# Variants of a helical minibinder against YbeY

The starting design was a 63-residue minibinder that lay against its target, the endoribonuclease YbeY from Gammaproteobacteria, mainly through its first helix. All structures and binding effects described here were computed, and none was measured.

Target sequence: MITDFEDVTGICPIASDQVISWVELLFASEIEEALELVIRVVDANESQELNKTFRGKDYPTNVLSFPADIQLPEGPTILGDIAICLPVVKREADEQSKRFDQHFAHMVVHGCLHLMGYDHEDMHDADQMEAKEIGILENLGYPNPYLSQEQKDT

Starting design: VKELREYAKHLAVRIVLLSKRGKSRGLSPANAAQYDALMVMYRATKAELAARGDNRNDNDGIP

Computed backbone of the complex, before any changes:
């Protein structure tokens, strides 16, 4: 697994090594191939641009996930891209009385599970995905994000 | 036609995101080759859509 993390804003307080370690723990036994994952931390303008262009929604959002379904002749196979909107995640953390690192880690985990297609095959996909998120975040040392406030972003 | 439009959208996503990486840090030779291959595939897909009468708006960030 190759993780390409870029903070385009220049002001994300989470170090790249921290994000890479989360991804490595998340994918420890899930991926066999050399896959590439791209995580970009973006401002509201870039999130809104991506959301409008590819989702038809003209507003920024906390996390956008773009699974790759295309095999290319050269380079590592790309699992997909995650675009995390820093100002939205900061606002949500404040609104939900969460530390920023806690909420940011949740957005990373959430985006990664979407790229894996994990638990999207039946009518209970949301419940299964939340259970996976809770378990992964707990292993990272973070509390259940769904205990007192429900997260419905995505 | 619907499947071709979705395929073109997936190609456009890859191209736009790879282009954004190239602007900030430059593309490696491997990523530049991927970009070129994606553009060829995208243009071929758009040409096929046009041949089927689908000249839909290219609001996907590709010139």
């Amino acid at each position: 697994m190759i993780t390409d993390f870029e903070d385009v804003t220049g002001i994300c307080p989470i170090a790249s090594d921290q994000v890479i370690s989360w991804v490595e723990l998340l994918f420890a036994s899930e991926i066999e191939e050399a896959l590439e994952l791209v995580i970009r931390v973006v401002d509201a303008n870039e999130s809104q641009e991506l959301n409008k262009t590819f989702r038809g929604k003209d507003y920024p959002t906390n996390v956008l996930s773009f699974p790759a379904d295309i095999q290319l002749p050269e380079g590592p196979t790309i699992l997909g891209d995650i675009a995390i909107c820093l100002p939205v995640v900061k606002r949500e953390a404040d609104e939900q009385s969460k530390r920023f690192d806690q909420h940011f880690a949740h957005m990373v985990v959430h985006g990664c599970l979407h790229l894996m297609g994990y638990d999207h095959e039946d009518m209970h996909d949301a419940d299964q995905m939340e259970a996976k998120e809770i378990g992964i975040l707990e292993n990272l040392g973070y509390p259940n994000p769904y205990l007192s406030q429900e997260q419905k972003d995505t | 036609v619907k499947e071709l439009r979705e395929y073109a959208k997936h190609l456009a996503v890859r191209i736009v995101l790879l282009s954004k990486r190239g602007k900030s840090r430059g593309l490696s030779p491997a990523n530049a080759a991927q970009y070129d291959a994606l553009m060829v595939m995208y243009r071929a897909t758009k040409a096929e859509l046009a041949a089927r009468g689908d000249n839909r708006n290219d609001n996907d960030g590709i010139p």

Helix 1 of the binder spanned a surface that was partly hydrophobic and partly acidic. Its V13, V16 and L17 covered the target's aromatic pair, F54 and F66. Around them, binder R14, K20, R21 and R25 formed salt bridges with target carboxylates. Helix 2 rested Q34, A37 and L38 against the target loop around L72 and P73.

Each mutant was compared with the parent sequence, meaning the best design up to that point.

## Mutant 1: A33F

A33, in helix 2 of the binder, only grazed target E74. Applied to this binder, A33F yielded predicted binding about equivalent to that of the parent sequence, and it was not kept. The phenylalanine found no lasting partner, which suggested that this position lay too far out for a larger side chain to help. Elsewhere, binder K20 lost its salt bridge to target E46.

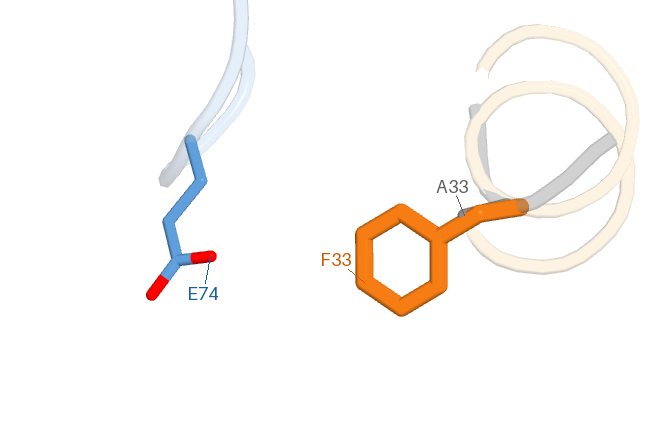
A33F near target E74, with the old side chain in gray, the new one in orange and the target in blue. In every panel, a dashed line is a polar contact in that particular model; only those that persist from model to model count as bonds in the text.

## Mutant 2: R21K

R21, in helix 1, formed salt bridges with target D4 and E36 and leaned on V38, all in strands. Bearing R21K, the binder was predicted to bind more strongly, and this mutant became the parent sequence.

The lysine kept the bridge to D4 and lay against E6, while target E36 paired with binder R14 instead. Binder H10 gained contact with target A68, and V13 with D81. The binder-to-target contacts R14–A68 and L17–F66 were lost, as was the K20–E46 bridge. The smaller cation may have allowed a better division of acidic partners between positions 14 and 21.

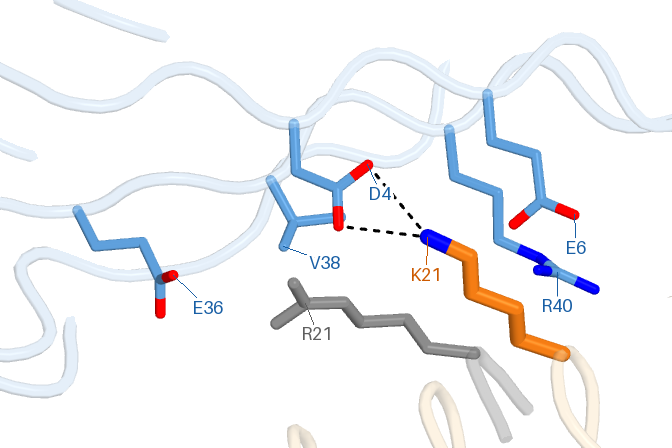
R21K with target D4, E6, E36, V38 and R40.

## Mutant 3: K21N

Binder K21 paired with target D4 and touched E6. Introduced here, K21N gave a predicted affinity that was compromised, so lysine stayed. The mutant could not be placed reliably on the target. Asparagine is short and neutral, and the likely cost was the loss of a positive charge within reach of the acidic strand.

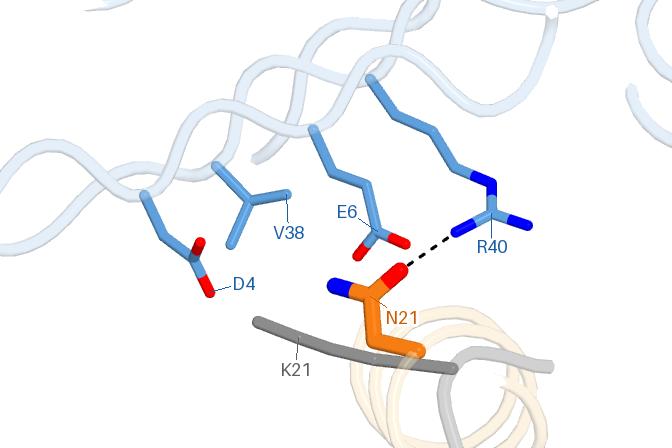
K21N with target D4, E6, V38 and R40.

## Mutant 4: L17Y

L17, in the middle of the binding face of helix 1, sat against target L50 and D81. In the prediction, L17Y strongly disfavored binding and was dropped. No dependable bound structure emerged. One possibility was that tyrosine carried its hydroxyl into a sheltered spot, where a polar group would shed water without finding a well-placed partner.

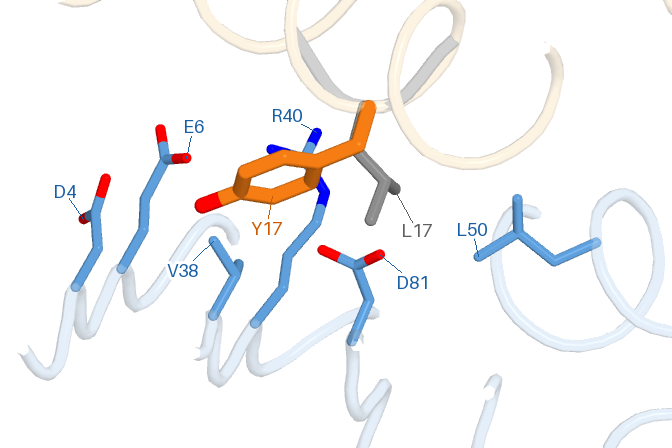
L17Y, laid onto the parent's pose, with target V38, R40, L50 and D81 among the residues drawn.

## Mutant 5: R14I

Binder R14 bridged target E36 and D81, hydrogen-bonded to the backbone of G80, and lay along V38 and I78. The R14I variant was predicted to be a far worse binder than the parent sequence and was discarded. Its placement was uncertain. Isoleucine offers hydrophobic surface but neither charge nor side-chain hydrogen bonds, so it presumably left this polar cluster without a partner.

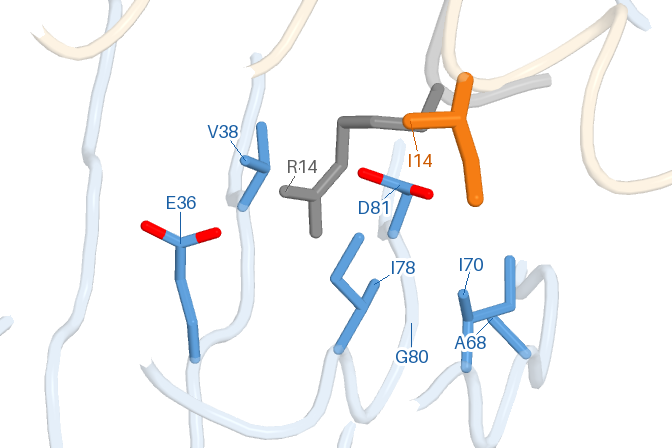
R14I, laid onto the parent's pose, near target E36, V38, I78, G80 and D81.

## Mutant 6: M41L

M41, in helix 2, brushed the target loop from I70 to P73. M41L yielded a binder computed to be on a par with the parent sequence, which stayed as it was. Leucine made similarly faint contact with Q71 and L72. Exchanging one hydrophobic side chain for another apparently mattered little at so loose a contact.

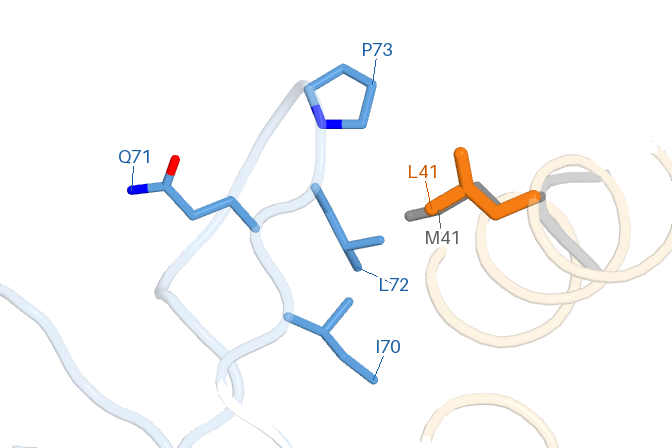
M41L beside target I70, Q71, L72 and P73.

## Mutant 7: H10W

H10, in helix 1, rested on A68 in a target loop. With H10W, the binder was predicted to bind much less strongly, and the mutation was not retained. No clear binding arrangement was found. The rigid indole may have been too bulky for the space beside the loop.

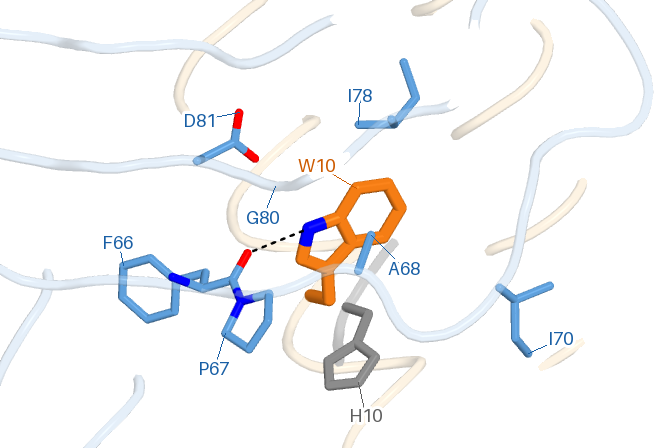
H10W with nearby target residues including F66, P67, A68 and I70.

## Mutant 8: V16F

Binder V16 touched F54 on a target helix. V16F lowered the predicted affinity and was set aside. The ring reached target E49 and L50 as well as F54, but binder V13 lost contact with target D81, and binder K20 with target R40. The larger residue seemed to gain its contacts at the expense of its neighbors' fit.

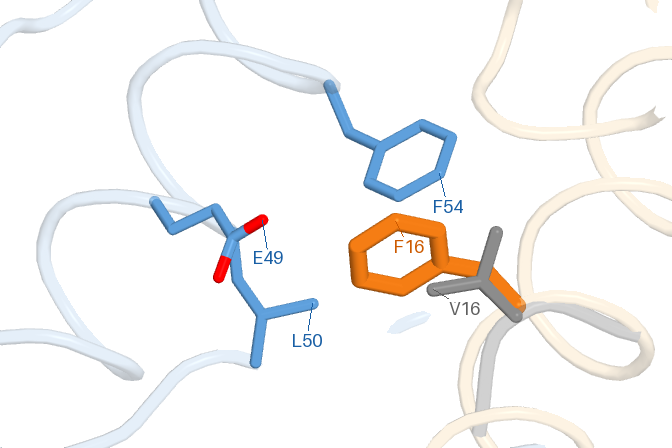
V16F with target E49, L50 and F54.

## Mutant 9: K20Y

K20, in helix 1, formed a salt bridge with target E49 and lay against R40 and E46. Within this binding region, K20Y was predicted to disfavor binding heavily, so lysine remained. The mutant had no trustworthy pose. Tyrosine probably suited the site poorly because it replaced a flexible cation with a stiff, neutral ring beside two glutamates.

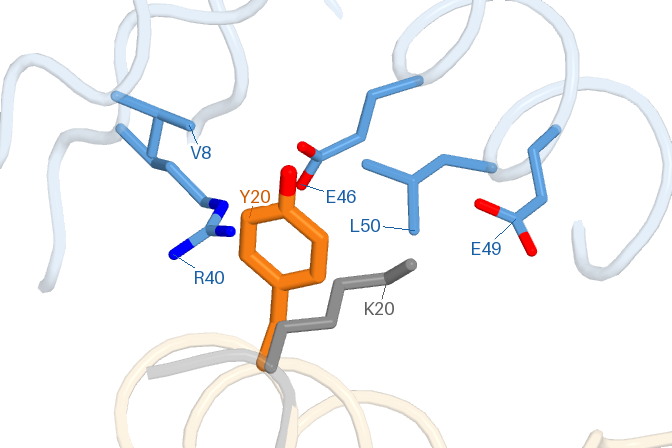
K20Y, laid onto the parent's pose, with target V8, R40, E46, E49 and L50.

## Mutant 10: V16Y

Binder V16, resting on target F54, was changed to tyrosine. The V16Y variant was a worse predicted binder than the parent sequence and was not carried forward. Tyrosine hydrogen-bonded to target E49 and touched L50 and F54, but binder V13 parted from D81, and K20 no longer lay against R40 or E46. Together with V16F, this suggested that an aromatic ring here disturbed the seating of the helix, even when it added a hydrogen bond.

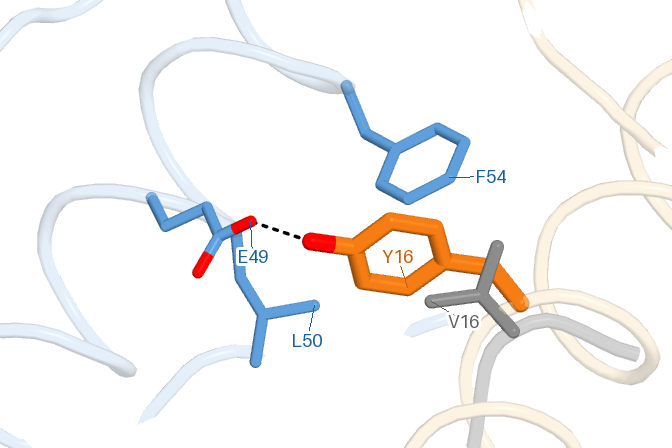
V16Y with target E49, L50 and F54.

## Mutant 11: K21E

K21E reversed the charge of the binder residue that bridged target D4 and touched E6. Predicted binding became far looser, and the parent sequence stood. The complex could not be modelled with confidence, but repulsion from D4 and E6 was a natural explanation. It fitted the order at this position: lysine ahead of neutral asparagine, and glutamate behind both.

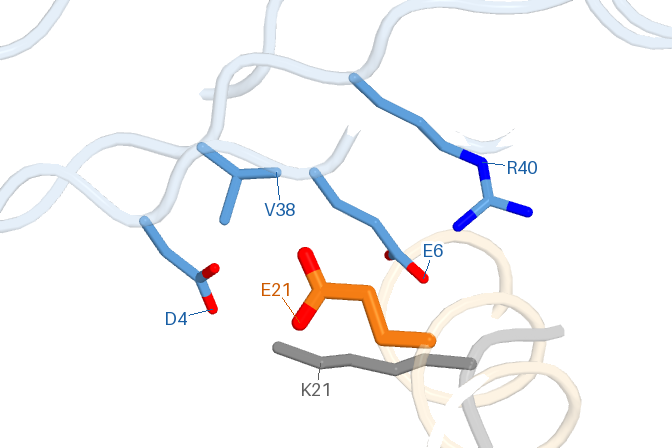
K21E, laid onto the parent's pose, with target D4, E6, V38 and R40.

## Mutant 12: S24E

S24, near the end of helix 1, made only glancing contact with target E6. Bearing S24E, the binder was predicted to bind more strongly, and the mutation joined R21K in the parent sequence.

The glutamate formed a salt bridge with target R40, although it also came close to the like charges of E6 and E46. The new pairing apparently outweighed that repulsion. Even a largely acidic surface can offer a basic residue to a suitably placed carboxylate.

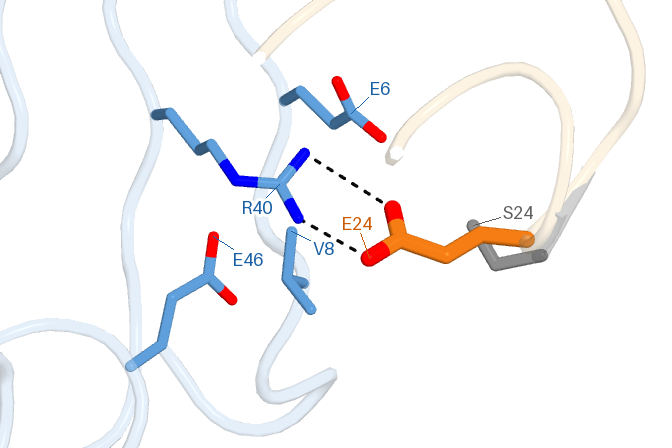
S24E with target E6, V8, R40 and E46.

## Mutant 13: G61L

G61, in the binder's C-terminal loop, skimmed target T53. With G61L, predicted affinity was roughly conserved, and the mutation was not adopted. Leucine settled on target F54, and binder Q34 gained contact with target I78. These added contacts did not explain the neutral result.

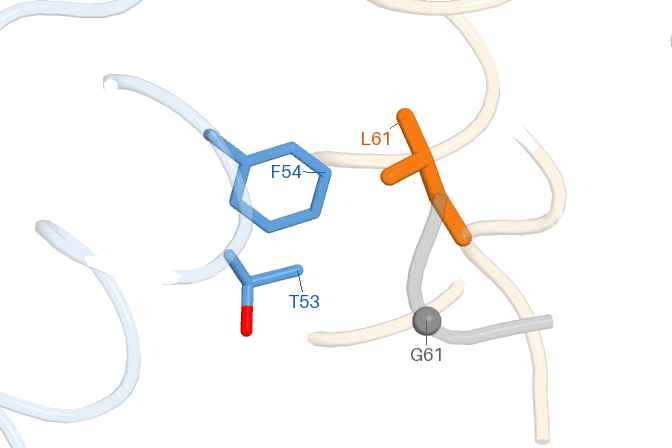
G61L with target T53 and F54.

## Mutant 14: V13Y

V13, in helix 1, nestled among target F54, F66 and D81. V13Y strongly disfavored modelled binding and was rejected. No reliable complex was obtained. With target residues already close around the valine, there was probably no room for a tyrosine without pushing the helix away.

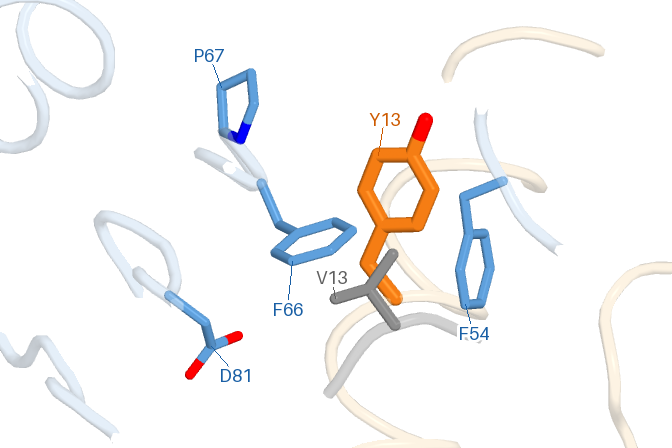
V13Y with target F54, F66, P67 and D81.

## Mutant 15: A12I

Binder A12 lay at the fringe of the interface, just reaching target F54. The A12I variant was predicted to bind worse than the parent sequence, so alanine stayed. Isoleucine still hardly met F54, while binder V13 lost its contact with target D81 and binder K20 its contact with E46. The branched side chain may have shifted the helix while adding nothing useful itself.

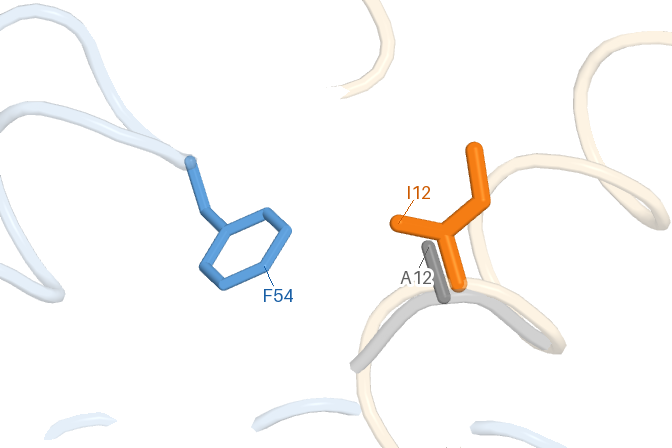
A12I beside target F54.

## Mutant 16: H10K

In the current parent sequence, binder H10 lay on target P67 and A68 and hydrogen-bonded to their backbone. H10K yielded a tighter predicted binder and was carried forward with R21K+S24E.

Lysine retained only the packing against A68, so the contacts did not account for the gain. A positive charge may have suited the acidic target generally, and a slender, flexible chain may have fitted where tryptophan did not.

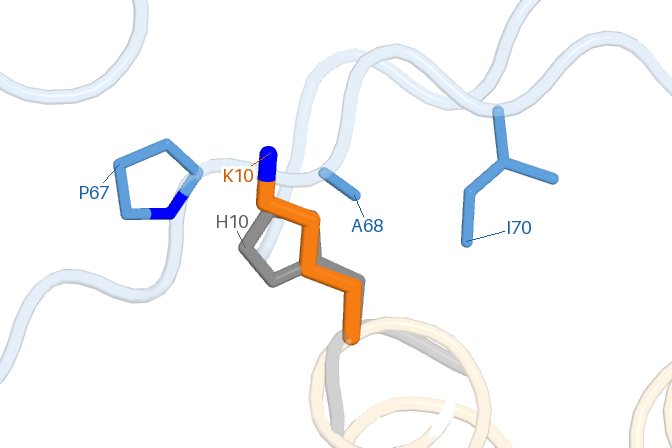
H10K with target P67, A68 and I70.

## Mutant 17: R14E

Binder R14 still paired with target E36 and D81, touched I78 and hydrogen-bonded to the G80 backbone. Carrying R14E, the binder was predicted to bind far less strongly, and arginine was kept. The mutant's position on the target was unresolved. Glutamate would face two carboxylates here, and since neutral isoleucine had also fared very badly, losing the arginine's interactions was probably costly even before any repulsion.

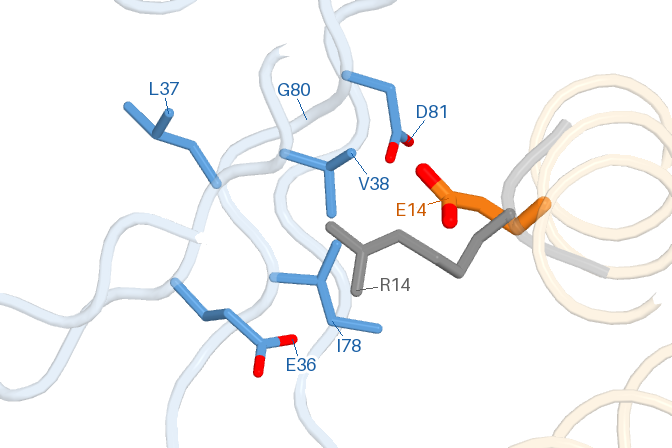
R14E, laid onto the parent's pose, near target E36, V38, I78, G80 and D81.

## Mutant 18: L17Y

L17Y was tried again, now on the H10K+R21K+S24E background, where binder L17 still touched target L50 and D81. Predicted affinity was compromised, and the mutation was not kept. The binder took a different pose, in which tyrosine met target F54, F66 and D81 and hydrogen-bonded to D81. Satisfying the hydroxyl may have required a less favorable placement of the whole binder.

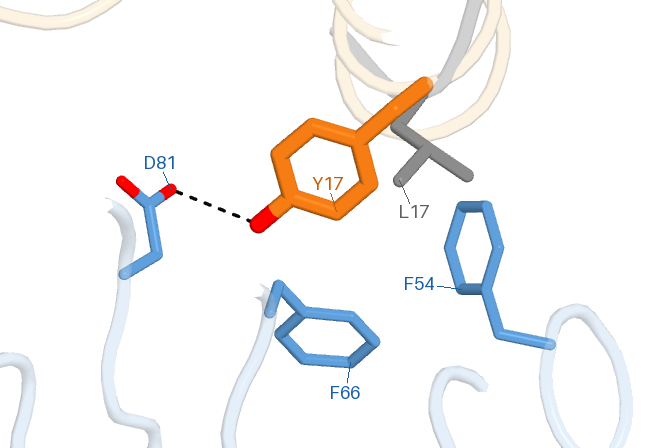
L17Y with target F54, F66 and D81, the parent binder laid onto the mutant's pose.

## Mutant 19: L17F

The same binder leucine, against target L50 and D81, was changed to phenylalanine. L17F favored binding in the prediction, and this mutant became the parent sequence.

The ring kept both contacts and also reached target V38, R40 and F66. Binder K20 regained its bridge to target E46 and binder L38 met target I70, while K21 lost its contact with E6. Phenylalanine seemed to fill the site more fully than leucine. Because it differs from tyrosine only by the hydroxyl, the comparison on this shared background pointed to that group, rather than ring size, as the trouble with L17Y.

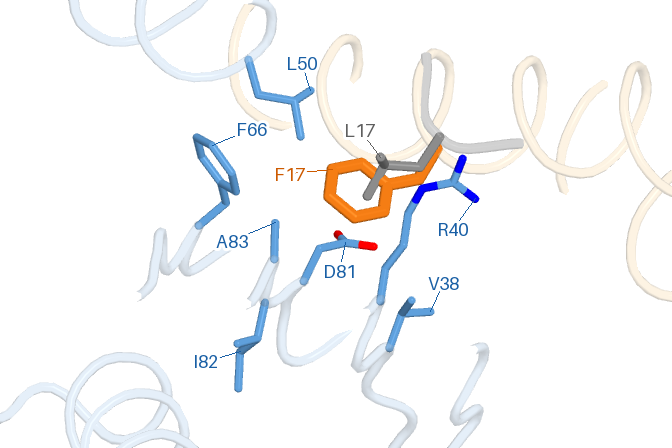
L17F with target V38, R40, L50, F66, D81, I82 and A83.

## The final design

The best design was H10K+L17F+R21K+S24E. It was predicted to bind far better than the starting design, and its interface was modelled with confidence.

Final sequence: VKELREYAKKLAVRIVFLSKKGKERGLSPANAAQYDALMVMYRATKAELAARGDNRNDNDGIP

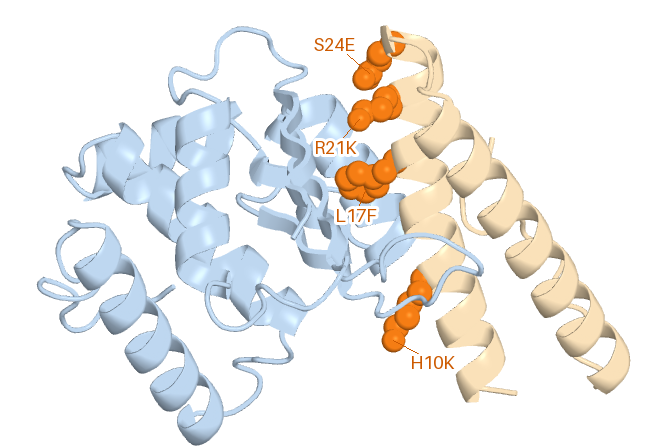
The final complex, with the target in pale blue, the binder in pale orange and the side chains that differ from the start as orange spheres.

## What this target wants from a binder

The predictions favored a helix with a closely fitted hydrophobic center. Binder position 17 did best with phenylalanine, reaching target V38, L50 and F66, and poorly with tyrosine. Positions 13 and 16, against target F54, preferred compact valine to the aromatic residues tried, and neighboring position 12 preferred alanine to isoleucine.

Around that center, the predictions favored charges matched to local partners: arginine at binder position 14 for target E36 and D81, lysine at 20 for E46 and E49, lysine at 21 for D4, and glutamate at 24 for R40. Lysine was also preferred at position 10, beside the target loop. Binder L11, R25, Q34 and L38 added contacts but were not varied, while the single mutations tried at 33, 41 and 61 made little difference.

On these predictions, the changes to avoid were removing the positive charge at 14, 20 or 21, placing tryptophan at 10, crowding 12, 13 or 16, and adding a hydroxyl to the ring at 17. Extra contacts were a poor guide on their own, especially when they came at the cost of those made by neighboring residues.